# Editing a minibinder against endoribonuclease YoeB

The target is the bacterial endoribonuclease YoeB.

Target sequence: MKWKILIEDSAEKDLVRFRRRDRKLYTKCFDLIRDIAKDPRTGIGKPERLRYHAAESWSRRVSEEHRLIYWINSAEQTVIVTSCYSHYGEH

Starting binder: GIVINYENPDSLIFILYLFLGDIDSDKLEKIIEAVKKYGSSKDEEEKKVLLEDIKKRFKEILEDIEEEDEEEKKLISSMVNDYIEAAESR

Folding the sequences together gives this model.
């Protein structure tokens, strides 16, 4: 059974920016999201647990410069995607 | 926010808009109409017919996408197929 994905407004804005400016990054973001829906803790993009967060937060590589940032709500079987435009911590 | 939930037909509509919002609007409107009918139907035979119609319409839309966008075609096809497989398993 696949995980539910919530793309927050901040990540949605990043995706719109990529779609307009770099379709390969846009495509990569959704490739990662599709893989996250299968298993948010393993898969493509070098998934990496982020320390010093209250929630179980992870990153995956979109490109050399950009990371997909998300956190896992295991109780609701939901993954919340918060950013895909910039490196962790830039907001 | 945007919700992708393979148990919810609205997620398929969102996926279609994300990738196909700038193609032939008539084809996009017709597949979305079919998805909406699928989601509101309580008749299992009607749902099977609608699901096959959705598959056919999606194949036609994929033929309109440029060959240089092959990676994007593979991705959207995979995401739509994930939804279809989940729907058929229910």
């Amino acid at each position: 059974m696949k995980w539910k994905i919530l793309i927050e407004d901040s990540a949605e804005k990043d995706l719109v920016r990529f779609r307009r400016r770099d379709r390969k990054l846009y495509t990569k973001c959704f490739d990662l999201i599709r893989d996250i829906a299968k298993d948010p803790r393993t898969g493509i993009g070098k998934p990496e647990r982020l320390r010093y967060h209250a929630a179980e937060s992870w990153s995956r590589r979109v490109s050399e410069e950009h990371r997909l940032i998300y956190w896992i709500n295991s109780a609701e079987q939901t993954v919340i995607v918060t950013s895909c435009y910039s490196h962790y911590g830039e907001h | 926010g945007i919700v992708i939930n393979y148990e919810n037909p609205d997620s398929l509509i969102f996926i279609l808009y994300l990738f196909l919002g700038d193609i032939d609007s008539d084809k996009l409107e017709k597949i979305i109409e079919a998805v909406k009918k699928y989601g509101s139907s309580k008749d299992e035979e009607e749902k099977k017919v609608l699901l096959e119609d959705i598959k056919k319409r999606f194949k036609e839309i994929l033929e309109d996408i440029e060959e240089e966008d092959e990676e994007e075609k593979k991705l959207i096809s995979s995401m739509v197929n994930d939804y279809i497989e989940a729907a058929e398993s229910r």

Every structure, gain, loss and neutral effect described here is computed rather than measured.

## Trial 1: Tyrosine in place of Ile2, glutamine in place of Tyr6

Q: Briefly, what do these edits do to binding relative to the baseline, the best design so far?

A: They are predicted to impair it, so the starting binder stays. Its Ile2 pairs backbones with target Ile7 and rests against Ile7 and Glu12, while its Tyr6 meets target Lys2. The variant has no reliable pose, leaving the cause open.

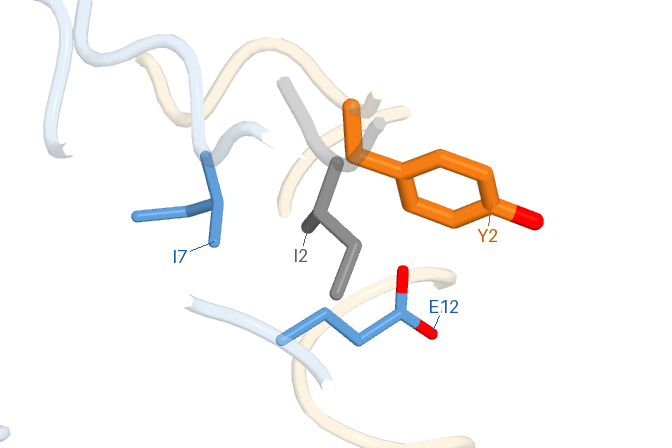
Tyrosine (orange) in place of Ile2 (gray), with target Ile7 and Glu12 (blue). In every panel, a dashed line is a polar contact in that particular model; the description keeps to bonds found in a majority of the models.

## Trial 2: Isoleucine in place of Tyr6, glutamine in place of Leu20

Q: Would this pair be worth keeping?

A: No, predicted binding declines. The binder gives up the ring lying against target Lys2 and a leucine that grazes target Arg19. The new contacts are uncertain, and neither edit can be singled out.

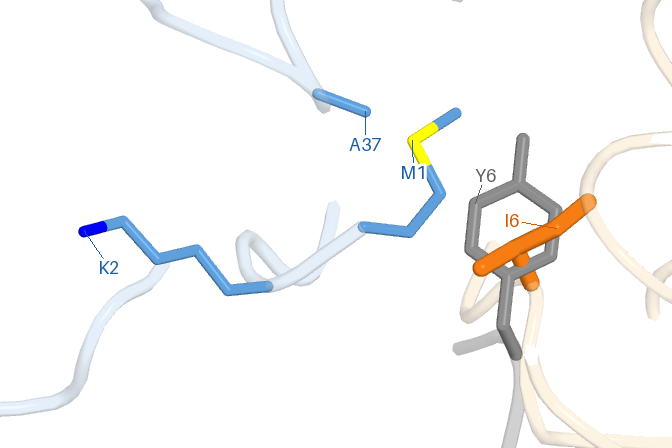
Isoleucine in place of Tyr6, with target Met1, Lys2 and Ala37.

## Trial 3: Lysine in place of Glu72

Q: Does this edit weaken binding?

A: Yes, in the prediction, so it is dropped. Glu72, on the binder's fourth helix, forms a salt bridge with target Arg23. Reversing the charge plausibly turns attraction into repulsion, though no dependable pose confirms this.

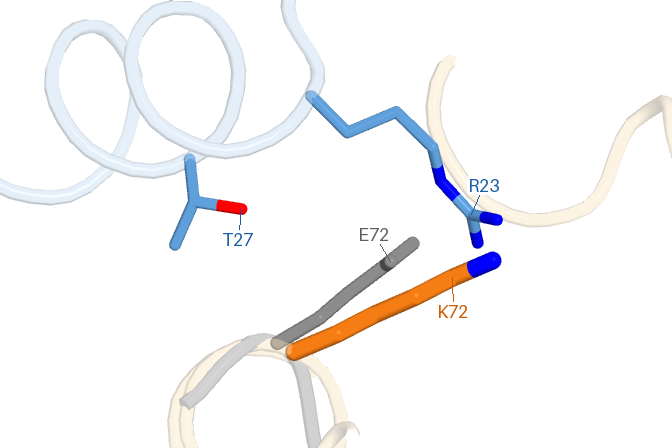
Lysine in place of Glu72, with target Arg23 and Thr27.

## Trial 4: Tyrosine in place of Glu71, lysine in place of Leu75

Q: What verdict would you give these edits?

A: Unfavourable; computed binding goes down and the baseline stands. Binder Glu71 only brushes target Thr27, whereas Leu75 nestles against target Thr27, Phe30 and Asp31. A charge may be costly beside that aromatic ring, but the variant's placement is unresolved.

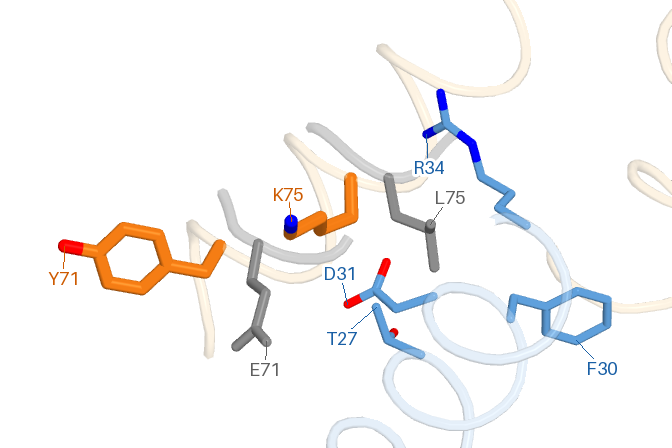
Lysine in place of Leu75 and tyrosine in place of Glu71, with target Thr27, Phe30 and Asp31.

## Trial 5: Glutamine in place of Ile4, lysine in place of Leu18, tyrosine in place of Leu20

Q: How does this combination look for binding?

A: Poor; modelled binding deteriorates, and nothing is kept. Binder Ile4 pairs backbones with target Ile5, Leu18 on the first helix leans on target Tyr26 and Phe30, and Leu20 is peripheral. Losing hydrophobic side chains may hurt, although there is no trustworthy pose to check.

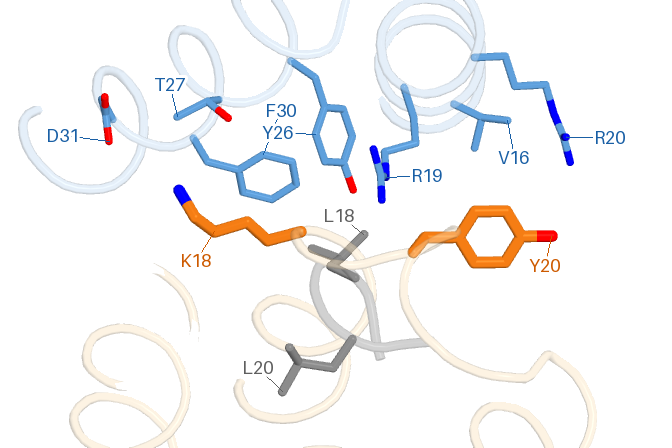
Lysine in place of Leu18 and tyrosine in place of Leu20, with target Arg19, Tyr26 and Phe30.

## Trial 6: Tyrosine in place of both Leu18 and Ser78, methionine in place of Asp82

Q: In brief, what happens to binding?

A: It is predicted to suffer, so the baseline holds. Binder Ser78 touches target Arg34, and Asp82 makes a salt bridge to that arginine, which methionine cannot do. The tyrosines might also crowd the interface, but their positions are uncertain.

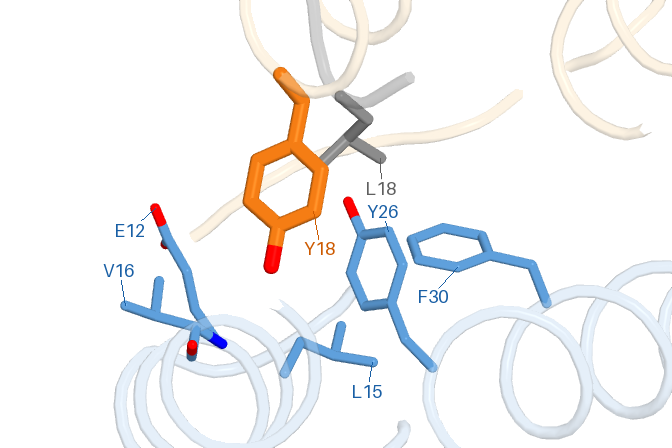
Tyrosine in place of Leu18, with target Tyr26 and Phe30.

## Trial 7: Alanine in place of Leu18, arginine in place of Lys74

Q: If adopted, would these edits be worth keeping?

A: Yes, predicted binding improves greatly, and both enter the baseline. Binder Ala18 keeps the backbone hydrogen bonds to target Arg19 and Tyr26 while shedding leucine's packing. Binder Phe14 now reaches target Phe30, though Ile2 stops packing against target Ile7.

A smaller side chain may let the helix settle better. Neither residue at binder position 74 holds a steady contact here, but alanine's contribution is not isolated.

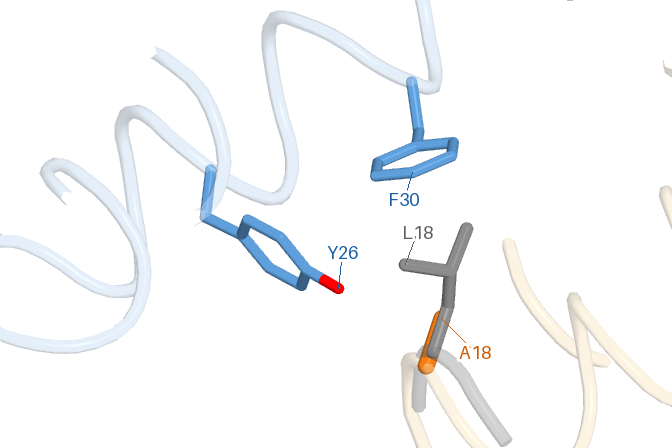
Alanine in place of Leu18, with target Tyr26 and Phe30.

## Trial 8: Glutamine in place of Ile2, lysine in place of Asp82

Q: Does this pair weaken binding?

A: Yes, the computed loss is large, and both edits are discarded. Binder Ile2 sits on the paired strand, and Asp82 now bridges to target Lys2 and Arg34. Lysine would probably repel both, though the variant cannot be placed reliably.

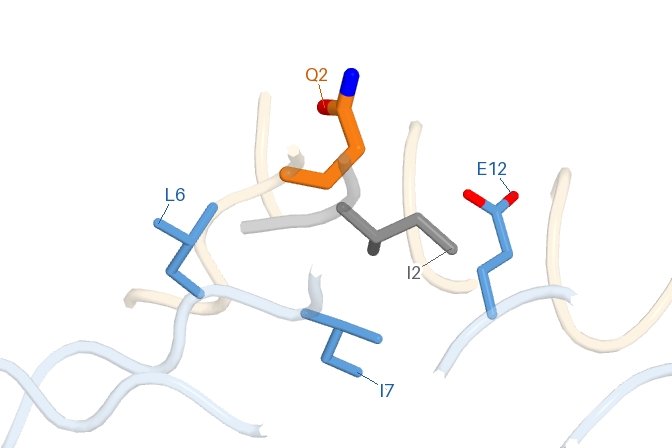
Glutamine in place of Ile2, with target Leu6, Ile7 and Glu12.

## Trial 9: Phenylalanine in place of Ile2, serine in place of Ile4, tryptophan in place of Asn5

Q: What is your verdict on this set?

A: Unfavourable; predicted binding falls sharply and the baseline stays. The binder's two isoleucines pair with target Ile7 and Ile5, and its Asn5 touches target Lys4. Isoleucine favours strands, so replacing both may loosen the pairing; no clear pose emerges.

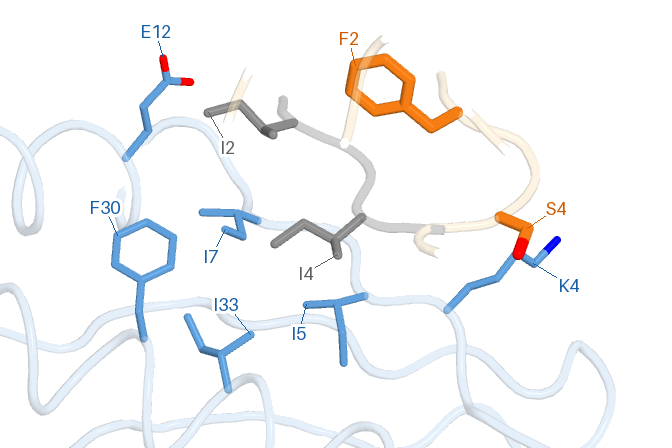
Phenylalanine in place of Ile2 and serine in place of Ile4, overlaid on the baseline's pose, with target Ile5, Ile7 and Ile33.

## Trial 10: Arginine in place of Asn5

Q: How does this edit look for binding?

A: Poor; modelled binding worsens, so asparagine stays. Arginine still lies against target Lys4 but brings positive charges together, and binder Tyr6 loses touch with target Lys2. Repulsion probably unsettles this loop.

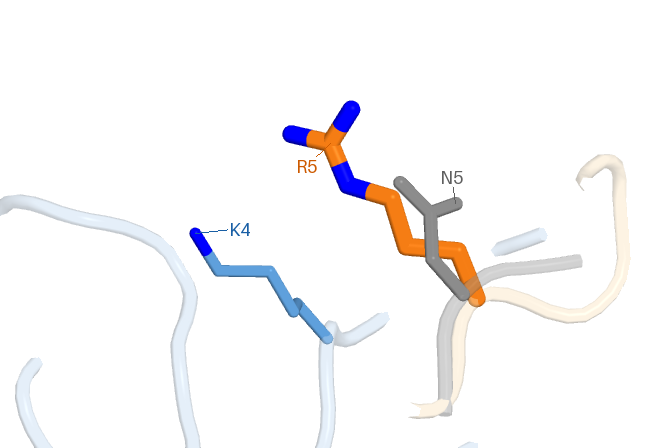
Arginine in place of Asn5, with target Lys4.

## Trial 11: Tyrosine in place of Met79

Q: Briefly, what does this edit do to binding?

A: It is predicted to improve it, and joins the baseline. Binder Met79, on the fourth helix, rests against target Arg34. Tyrosine keeps that contact, adds packing against target Phe30, and hydrogen-bonds to the backbone of both. A ring tipped with a hydroxyl seems to suit this partly polar site.

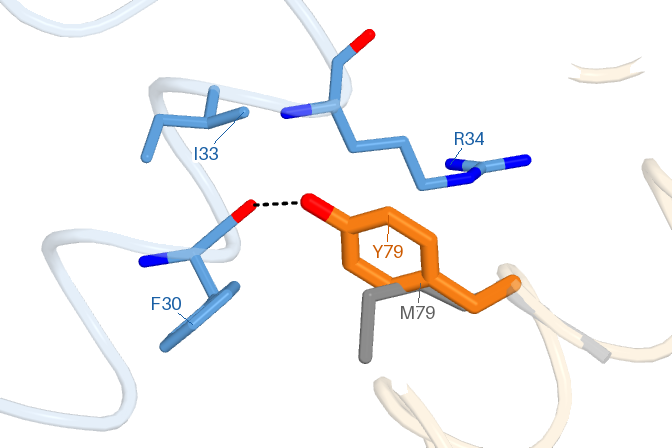
Tyrosine in place of Met79, with target Phe30, Ile33 and Arg34.

## Trial 12: Proline in place of Gly1, leucine in place of Phe19, glycine in place of Ser78

Q: Would these edits be worth adopting?

A: Yes, computed binding improves, and all three carry forward. At the binder's tip, proline trades a backbone hydrogen bond to target Asp9 for hydrophobic contact with target Leu6. Binder Leu19 retains target Arg23 and Phe30 but loses Tyr26, and binder Gly78 swaps packing for a backbone hydrogen bond with target Arg34.

Elsewhere, binder Asp82 gains packing against target Lys2, and Ala18 loses its bond to target Arg19. The credit cannot be divided.

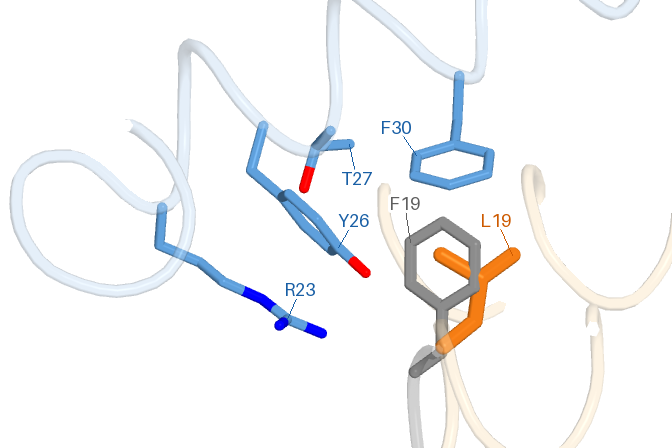
Leucine in place of Phe19, with target Arg23, Tyr26 and Phe30.

## Trial 13: Arginine in place of Tyr6, isoleucine in place of Leu19, methionine in place of Gly21, glycine in place of Leu75

Q: Does this combination weaken binding?

A: Yes, severely in the prediction, so it is dropped. Binder Arg6 loses target Lys2, Ile19 loses the backbone bond to target Arg23, and Gly75 abandons target Thr27 and Phe30, merely grazing Asp31. These losses apparently outweigh gains such as binder Met21 settling against target Arg19.

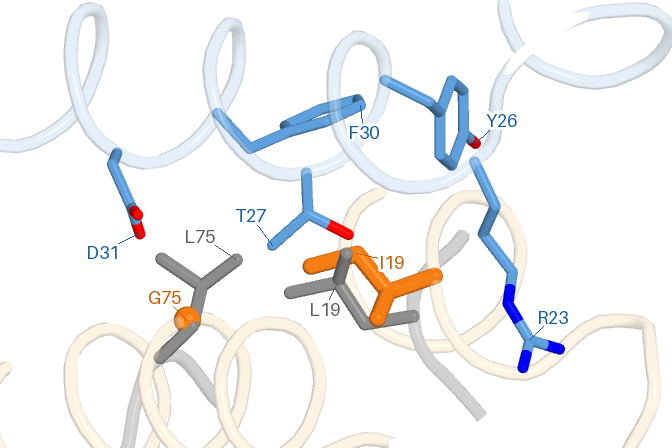
Isoleucine in place of Leu19 and glycine in place of Leu75, with target Arg23, Phe30 and Asp31.

## Trial 14: Isoleucine in place of Asn5, valine in place of Ala18, serine in place of Asp82

Q: What verdict would you give this set?

A: Unfavourable; expected binding drops steeply and the baseline remains. Serine cannot keep the salt bridge to target Arg34, valine may crowd target Tyr26, and isoleucine changes the loop beside target Lys4. Without a reliable pose, these explanations stay tentative.

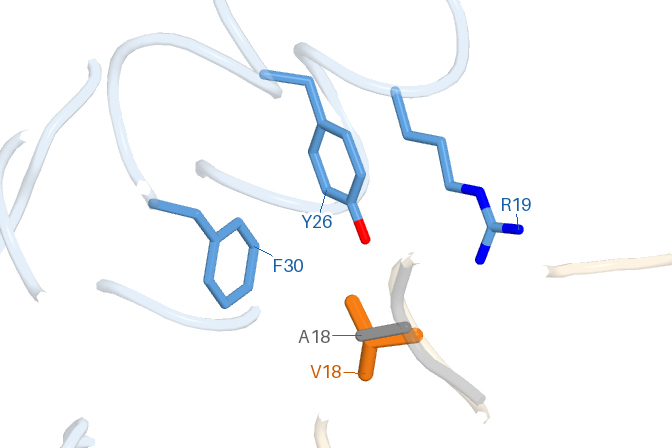
Valine in place of Ala18, with target Arg19, Tyr26 and Phe30.

## Trial 15: Lysine in place of Glu63

Q: How does this edit look for binding?

A: Unremarkable, with predicted binding about the same, and it is not kept. Neither side chain on the binder's third helix makes a lasting target contact, which probably explains the indifference to charge.

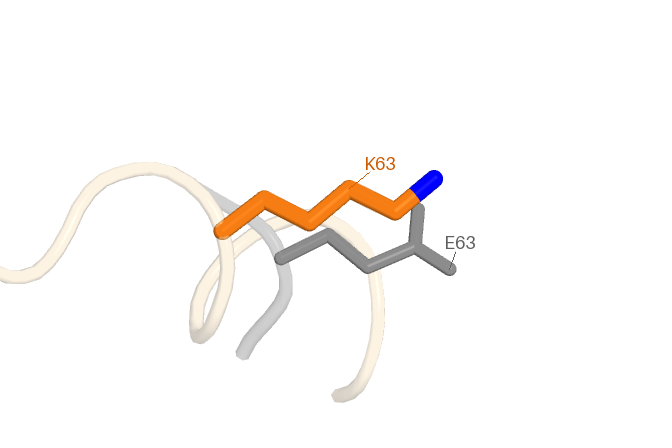
Lysine in place of Glu63, with no target residue near enough to draw.

## Trial 16: Leucine in place of Tyr6, valine in place of both Ile15 and Leu75, glutamate in place of Leu62

Q: In short, what happens to binding?

A: It is predicted to improve, and all four edits are kept. Binder Leu6 retains target Lys2 and also reaches Arg34, Ala37 and Lys38, perhaps fitting against their nonpolar portions. Both valines preserve their predecessors' contacts, including target Phe30, while binder position 62 remains without a steady partner.

Binder Val3 gains packing against target Lys4, and Ile4 shifts its packing from target Ile5 to Ile7 and Ile33. Binder Asn5 and Asp82 lose some packing. No edit's share is isolated.

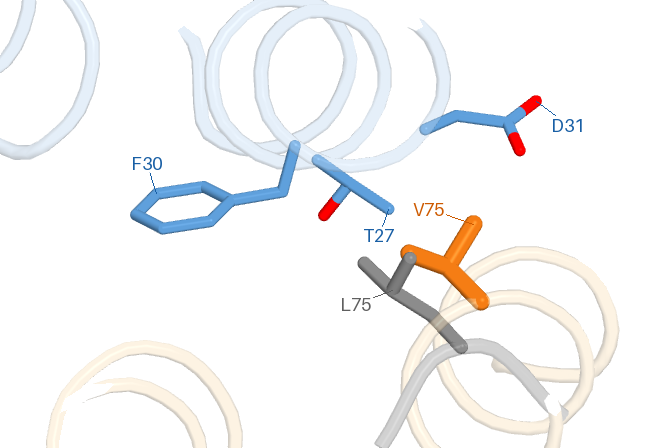
Valine in place of Leu75, with target Thr27, Phe30 and Asp31.

## What YoeB wants from a binder

The best design comes from trial 16 and is predicted to bind far better than the start, with a confidently modelled interface.

Final binder: PIVINLENPDSLIFVLYALLGDIDSDKLEKIIEAVKKYGSSKDEEEKKVLLEDIKKRFKEIEEDIEEEDEEEKRVISGYVNDYIEAAESR

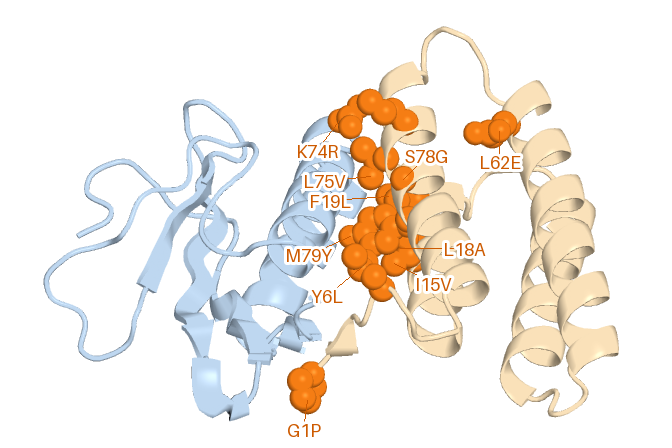
The final complex, with the target pale blue, the binder pale orange and side chains that differ from the start as orange spheres.

The predictions favour a binder strand whose Ile2 and Ile4 pair with target Ile7 and Ile5, followed by leucine at position 6. Around target Phe30, they favour the binder's aromatic Phe14 and Tyr79 alongside compact, nonpolar Val15, Ala18, Leu19 and Val75. Only the gain from Tyr79 is shown by a lone edit.

They also favour complementary charges. In the final model, binder Asp82 bridges to target Arg34 and Lys38, binder Asp22 to target Arg23, and binder Arg74 to target Asp31. The binder's small Gly78 adds a backbone bond to target Arg34.

The predictions disfavour positive residues at binder positions 5 and 72. On the weaker evidence of combined edits, they also discourage replacing the strand isoleucines, enlarging Ala18, removing the acid at 82, or putting lysine or glycine at 75.